# Mutating a helical minibinder against a succinyltransferase-like protein

The site on this bacterial succinyltransferase-like protein is mostly helical and largely nonpolar, with leucines and aromatic rings beside glycines that leave the backbone exposed. A binder has to cover this uneven, greasy surface while accommodating the polar groups around it. All structures and binding outcomes described here are computed, not measured.

Target sequence: MNKIRHIEKKELRSTKNYLGNGLFYLFYSLVKNLSFPLSNYLRFACLVLFGAKMRSASIGEGVTVFCPWDLTIGTHSTIGARCTLTAYGGLKIGNDVRIAPNVMILTTDHEYADAKTLIRDQGFKQAPVEVGNDVWIAGNVVIVKGVQIGDGAVIGANSVVTDDVPPYSIAVGTPCKVVGSRK

Starting binder sequence: SNDSKAELVAKVEALLDASEEKAKKGDKSLVRNIRAFKLFVKFLAASGDSSDRVKRILRIAIDDLRFYLASN

Here is the predicted structure of the unmutated complex.
């Protein structure tokens, strides 16, 4: 019994994301974990083939991408090894960005406010993330939905970024707070 | 099943064609992904690699495409 399916109509709204991401992952699985010279360019090519908007980005070993067709990365930007990029609803990363390893960028959250309904049945909140130009995001940072990181910002390692970061700010911590400025 | 790589490729190509026609009615980004995956399948078919890994990729694609085609 089961298990069918008013949920099916919600899932039908996301059916293209299931197939699209599935086909992407099958292809990407051959290049995701390669570590030889030039392997970053193979990951780049696969992402562009599946709709990512990028001209010259380095995509590190083991990087995971959800919804590559909503991803934009500017020129000369580097995505470090084992980052997770969710692009549902839009993920824009500017030019000359340095993203260190193990960074997680999330554009969605579960709804949870109705305690009388299971979390899995409340759907999602989705908001785009934008990272400006000349940003450094240090290792093991988490960025949540709807955050805007201004041009020239520096985010310290192990930070959890829950609010916008002004341009040229130095921000650290969990939750991430501005502690200085490059200017 | 014990389908050969060639049999799995033929099934995937037919399902990709059908899926592309369905996707044209409402989702331009999905059409791109289907066309991109068609290129991948042609590469796998030409590669000479008939390993269990390649066959598993093709079988997973068959299941995913059938699920998409069966959905409204």
């Amino acid at each position: 019994m089961n298990k069918i399916r008013h949920i099916e109509k919600k899932e039908l709204r996301s059916t293209k994301n299931y197939l699209g991401n599935g086909l992407f992952y099958l292809f990407y699985s051959l290049v995701k974990n390669l570590s030889f010279p030039l392997s970053n360019y193979l990951r780049f090519a696969c992402l562009v083939l599946f709709g990512a908007k990028m001209r010259s980005a380095s995509i590190g070993e083991g990087v995971t991408v959800f919804c590559p067709w909503d991803l934009t990365i500017g020129t000369h930007s580097t995505i470090g090894a084992r980052c997770t990029l969710t692009a549902y609803g839009g993920l824009k990363i500017g030019n000359d960005v340095r993203i260190a390893p193990n960074v997680m960028i999330l554009t969605t959250d579960h709804e949870y406010a109705d305690a009388k309904t299971l979390i899995r049945d409340q759907g999602f909140k989705q908001a785009p993330v934008e990272v400006g130009n000349d940003v450094w995001i240090a290792g093991n940072v988490v960025i949540v939905k709807g955050v805007q990181i201004g041009d020239g910002a520096v985010i310290g390692a192990n930070s959890v970024v829950t609010d916008d970061v002004p341009p040229y700010s130095i921000a650290v911590g969990t939750p991430c707070k501005v502690v200085g400025s490059r200017k | 099943s014990n389908d050969s790589k060639a049999e799995l490729v033929a099934k995937v190509e037919a399902l990709l064609d059908a899926s592309e026609e369905k996707a044209k009615k409402g989702d331009k980004s999905l059409v791109r992904n289907i066309r991109a995956f068609k290129l991948f399948v042609k590469f796998l078919a030409a590669s000479g690699d008939s390993s269990d890994r390649v066959k598993r990729i093709l079988r997973i694609a068959i299941d995913d495409l059938r699920f998409y085609l069966a959905s409204n």

The 72-residue binder meets the site mainly through its second and third helices. Each round mutates the current lead, initially the starting design, and is compared with it. Mutations always refer to the binder. Both chains have an L30, so the target's is always marked as such.

## Round 1: L39F+I57L

Binder L39, in helix 2, only grazes target L49, while I57, in helix 3, rests on target L26 and L30. L39F+I57L is expected to weaken binding and is dropped. The variant has no reliable placement on the target, so neither the added ring nor the shifted branch can be singled out.

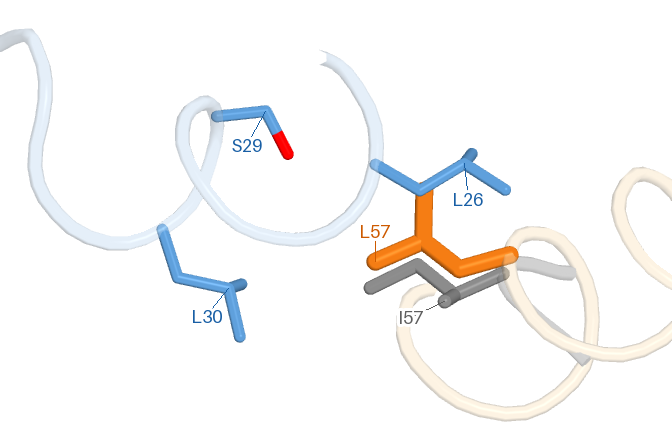
I57L near target L26, S29 and L30, with the old side chain in gray, the new one in orange and target residues in blue. These views use one predicted model apiece and draw its polar contacts as dashes; the text goes by what most predictions agree on, which may be fewer bonds.

## Round 2: L30V

Binder L30, in helix 2, lies against target K16 and L19. With L30V, the predicted hold on the target loosens, and the lead keeps its leucine. The model cannot position this variant with confidence. Valine may be too short to reach the target's leucine and the hydrocarbon stem of its lysine.

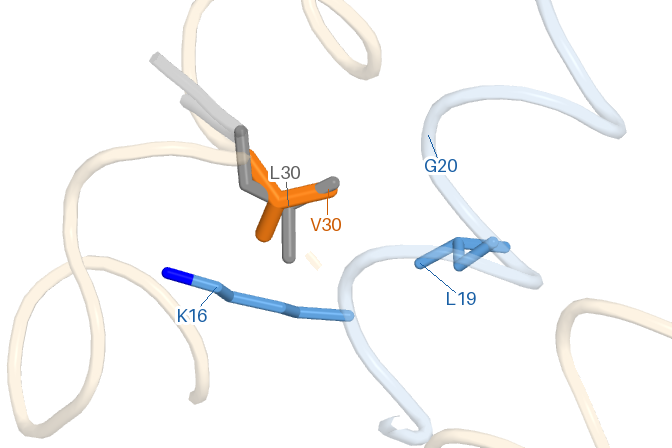
L30V beside target K16, L19 and G20.

## Round 3: L30Y+I60L

The same leucine becomes tyrosine, and I60, which touches target L26 from helix 3, becomes leucine. In the L30Y+I60L variant, the modelled interaction is greatly weakened, and both mutations are discarded. The binding geometry is again uncertain. A rigid ring may fit poorly beside target K16 and L19, though I60L could also contribute.

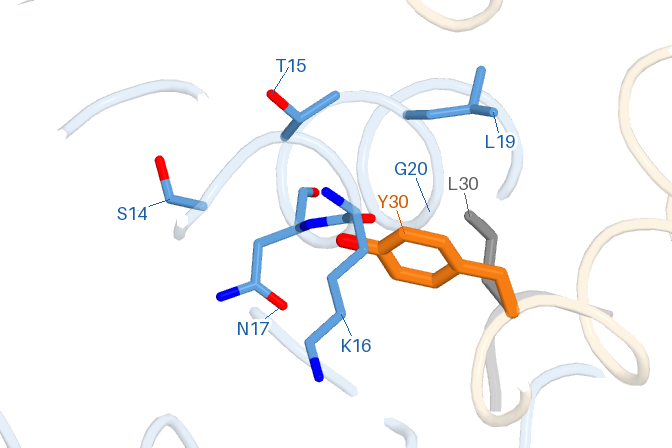
L30Y, laid onto the earlier design's pose, near target K16, L19 and G20.

## Round 4: E13Q+D64L

Binder E13, in helix 1, has no stable contact with the target, and D64, in helix 3, just brushes target L19 and G22. For E13Q+D64L, the model expects binding to rise, and the variant becomes the lead.

Q13 remains out of steady contact, but L64 settles onto target Y18 and G22, and binder F67 now reaches Y18 too. Replacing a carboxylate with hydrocarbon plausibly suits this patch of ring and glycine, although the mutations are not tested separately.

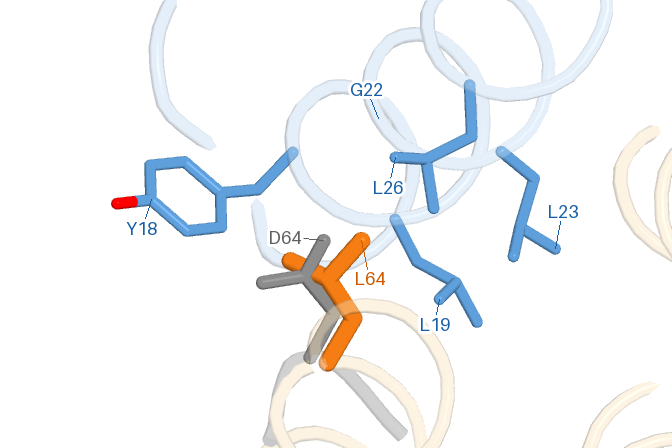
D64L among target Y18, L19, G22, L23 and L26.

## Round 5: N33M+Y68L

Binder N33, in helix 2, sits against target G20, F50 and W69, while Y68, in helix 3, covers target L19. With N33M+Y68L in place, the target is predicted to be engaged far worse than by the current lead, which stays.

M33 retains the asparagine's partners and adds target K16. L68 still touches L19, but binder L65 loses it. The long methionine may prop the helices away from the target, or the tyrosine ring may be missed.

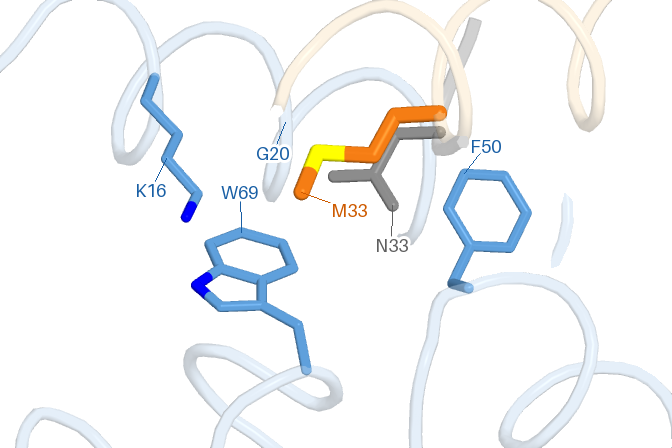
N33M with target K16, G20, F50 and W69.

## Round 6: I60V+L64Y

Both positions lie in helix 3, with I60 on target L26 and L64 on target Y18 and G22. I60V+L64Y seems to hurt predicted binding and is not kept. V60 still meets L26, Y64 extends to L26 while keeping the leucine's partners, and binder Y68 picks up target T15. These added contacts do not explain the decline.

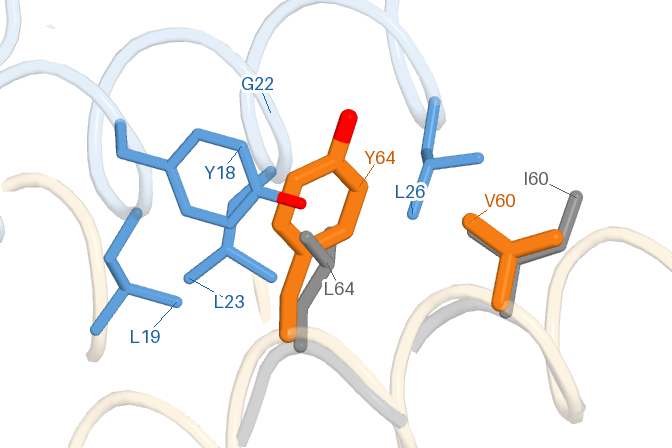
L64Y and I60V facing target Y18, L19, G22, L23 and L26.

## Round 7: R56S+I60E

Binder R56, in helix 3, makes no lasting target contact, and I60, a turn away, touches target L26. R56S+I60E is expected to improve binding substantially and becomes the lead.

S56 also lacks a steady partner, and E60 still lies on L26, so the contacts leave the gain unexplained. Glutamate may offer its methylenes to the leucine while its charge faces water. Together the mutations also make the binder more negative, which might suit a lysine-rich target.

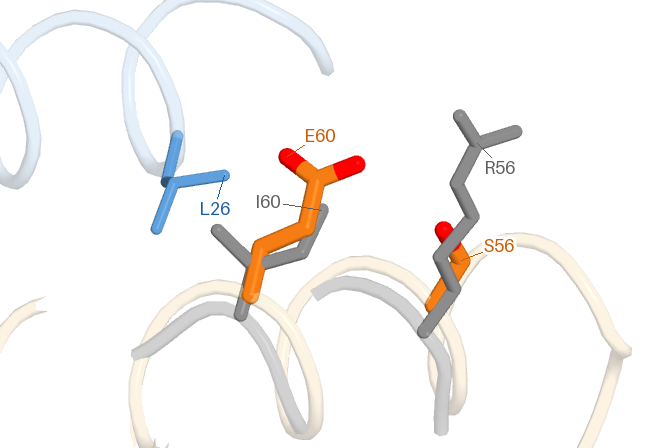
I60E and R56S with target L26.

## Round 8: N33S

In the current lead, N33 touches target F50 and W69. With N33S, the predicted hold on the target tightens, and the mutation is carried forward.

Serine keeps only F50. Elsewhere, binder L30 gains contact with target K16 and F67 with target T15, while F40 leaves target L26. A small side chain probably lets helix 2 seat more comfortably, which would also fit the poor result of the methionine variant.

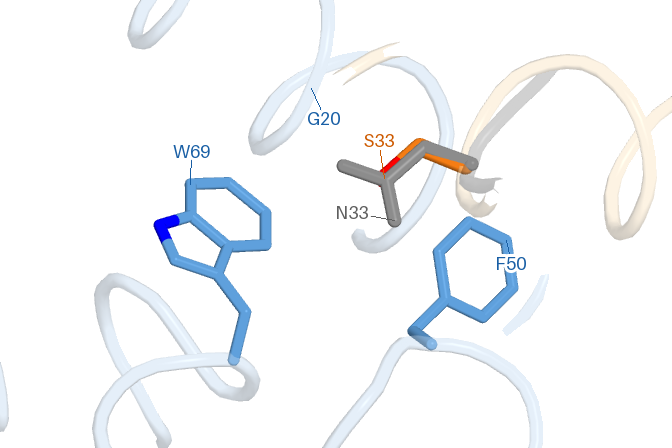
N33S near target G20, F50 and W69.

## Round 9: F40L+L65D

Binder F40, in helix 2, lies on target F27 and L30, and L65, in helix 3, meets target L19. In the F40L+L65D variant, the predicted interaction is severely weakened, so the lead stands. No dependable complex emerges. Removing a ring from one nonpolar patch and bringing a charge to another could each be costly.

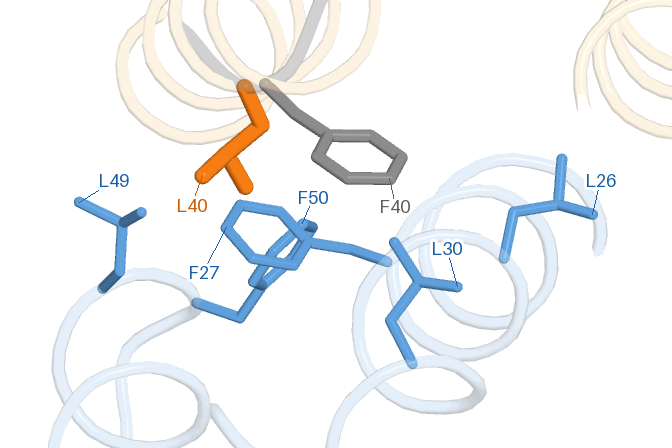
F40L, laid onto the earlier design's pose, among target L26, F27, L30, L49 and F50.

## Round 10: S33P+I57S

Binder S33 touches target F50, and I57 spans target L26 and L30. For S33P+I57S, the model expects binding to fall sharply, and neither mutation is retained.

P33 still meets F50, but S57 scarcely reaches L26. Binder L65 also loses target L19, and F67 loses target T15. Proline, though compact, may distort helix 2, while serine likely leaves the target's leucines poorly covered.

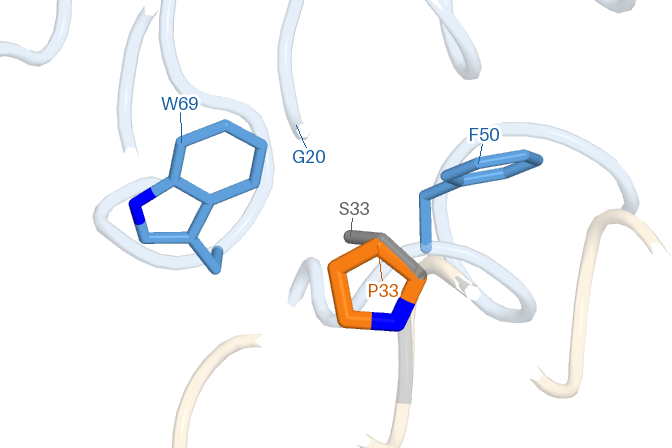
S33P near target G20, F50 and W69.

## Round 11: F40I+Y68W

Binder F40 rests on target F27 and L30, and Y68 on target L19. With F40I+Y68W in place, modelled engagement is far worse than for the current lead, and the pair is dropped.

I40 keeps F27 but trades target L30 for L49 and F50, and W68 adds target T15. Binder F67 loses T15, while L64 gains target L19 and L23. Both variants lacking the F40 ring fare badly, suggesting that it matters, but each carries another mutation.

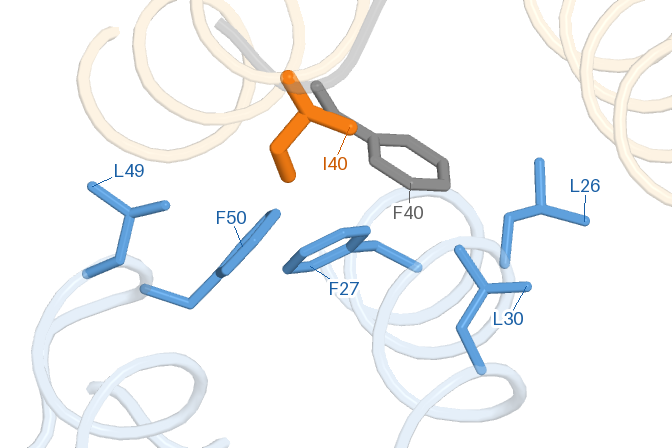
F40I among target L26, F27, L30, L49 and F50.

## Round 12: R32K

Binder R32, in helix 2, hydrogen-bonds to the backbone of target V48 and L49 and leans on G51. R32K appears roughly neutral for predicted binding, and the lead is unchanged. Lysine keeps the G51 contact without the hydrogen bonds. Those bonds may add little because water competes for the same groups.

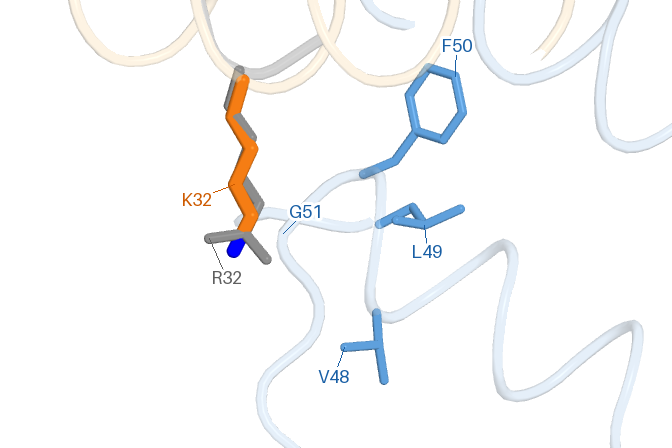
R32K beside target V48, L49, F50 and G51.

## Round 13: L30E+E60Q

Binder L30 contacts target K16 and L19, and E60 contacts target L26. L30E+E60Q is expected to weaken binding and is set aside.

E30 keeps L19 and hydrogen-bonds to the target G20 backbone, but forms no salt bridge with K16. Q60 stays on L26. Binder I34 gains target L19 and L64 gains L19 and L23, whereas L65 loses L19 and R32 loses its backbone bonds. Burying a carboxylate at position 30 may be costly, as may removing the charge at 60.

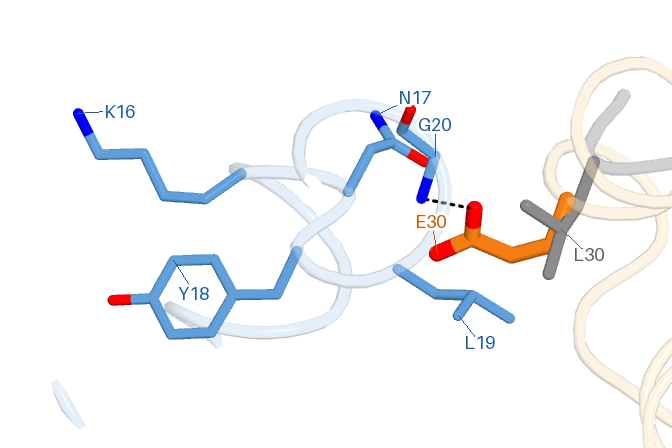
L30E near target K16, L19 and G20.

## Round 14: L30Q

Here the binder leucine on target K16 and L19 changes alone. With L30Q, the predicted hold loosens markedly, and leucine stays.

Glutamine hydrogen-bonds to the backbone of target K16 and G20 and still touches L19. Binder I34, L64 and L65 shift their contacts as in the previous round. The new bonds apparently cannot repay the lost nonpolar fit. With the valine, tyrosine and glutamate variants, this suggests that the position needs both leucine's shape and its hydrophobicity.

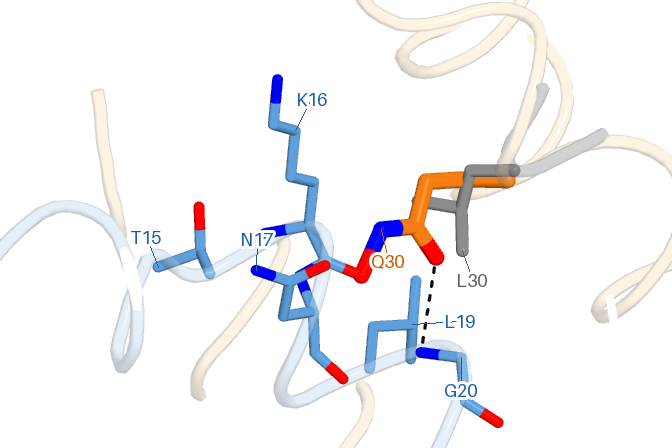
L30Q near target K16, L19 and G20.

## Round 15: R53Q

Binder R53, in helix 3, hydrogen-bonds to the target S29 backbone and lies along target L30. In the R53Q variant, the modelled interaction is essentially preserved, and the lead is retained. Glutamine loses the bond but still covers target L30, so the side chain's stem may matter more than its charged tip.

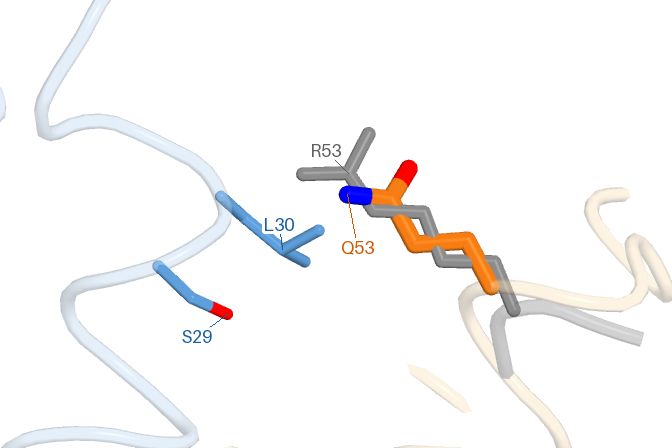
R53Q with target S29 and L30.

## Round 16: F67L

Binder F67, in helix 3, touches target T15 and Y18. For F67L, the model expects binding to hold about level, and the mutation is not adopted. Leucine keeps Y18 and gives up T15, while binder D27 forms a salt bridge with target K16. Nonpolar cover of Y18 may suffice, or the bridge may offset a loss.

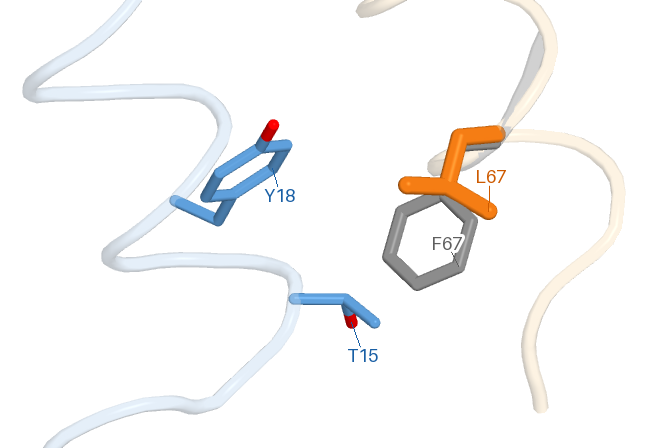
F67L beside target T15 and Y18.

## The final design

The best design is the lead from round 8, E13Q+N33S+R56S+I60E+D64L. It is predicted to bind far better than the starting design, with a confidently modelled interface.

Final binder sequence: SNDSKAELVAKVQALLDASEEKAKKGDKSLVRSIRAFKLFVKFLAASGDSSDRVKSILREAIDLLRFYLASN

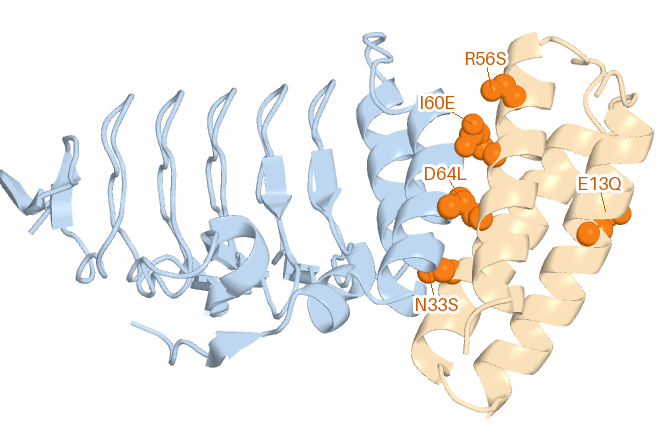
The final complex, with the target in pale blue, the binder in pale orange and side chains that differ from the start as orange spheres.

## What the predictions favor

The predictions favor a well-fitted nonpolar interface. In helix 2, the clearest preferences are leucine at 30, against target K16 and L19, and a small serine at 33, beside target F50. F40 appears to suit target F27 and L30. A36 covers target L49 and F50 and F37 covers target L23 and L26, though neither is varied.

In helix 3, the favored arrangement has I57 on target L26 and L30, L64 on target Y18 and G22, and L65 and Y68 on target L19. Glutamate at 60, on target L26, is favored together with serine at 56. These preferences, like that for F40, rest on paired mutations. Positions 32, 53 and 67 tolerate the similar side chains tried.

The predictions argue against shorter, aromatic or polar replacements at 30 and, less directly, against bulk or proline at 33 and polar residues at 57 or 65. Extra contacts or backbone hydrogen bonds do not by themselves signal stronger predicted binding.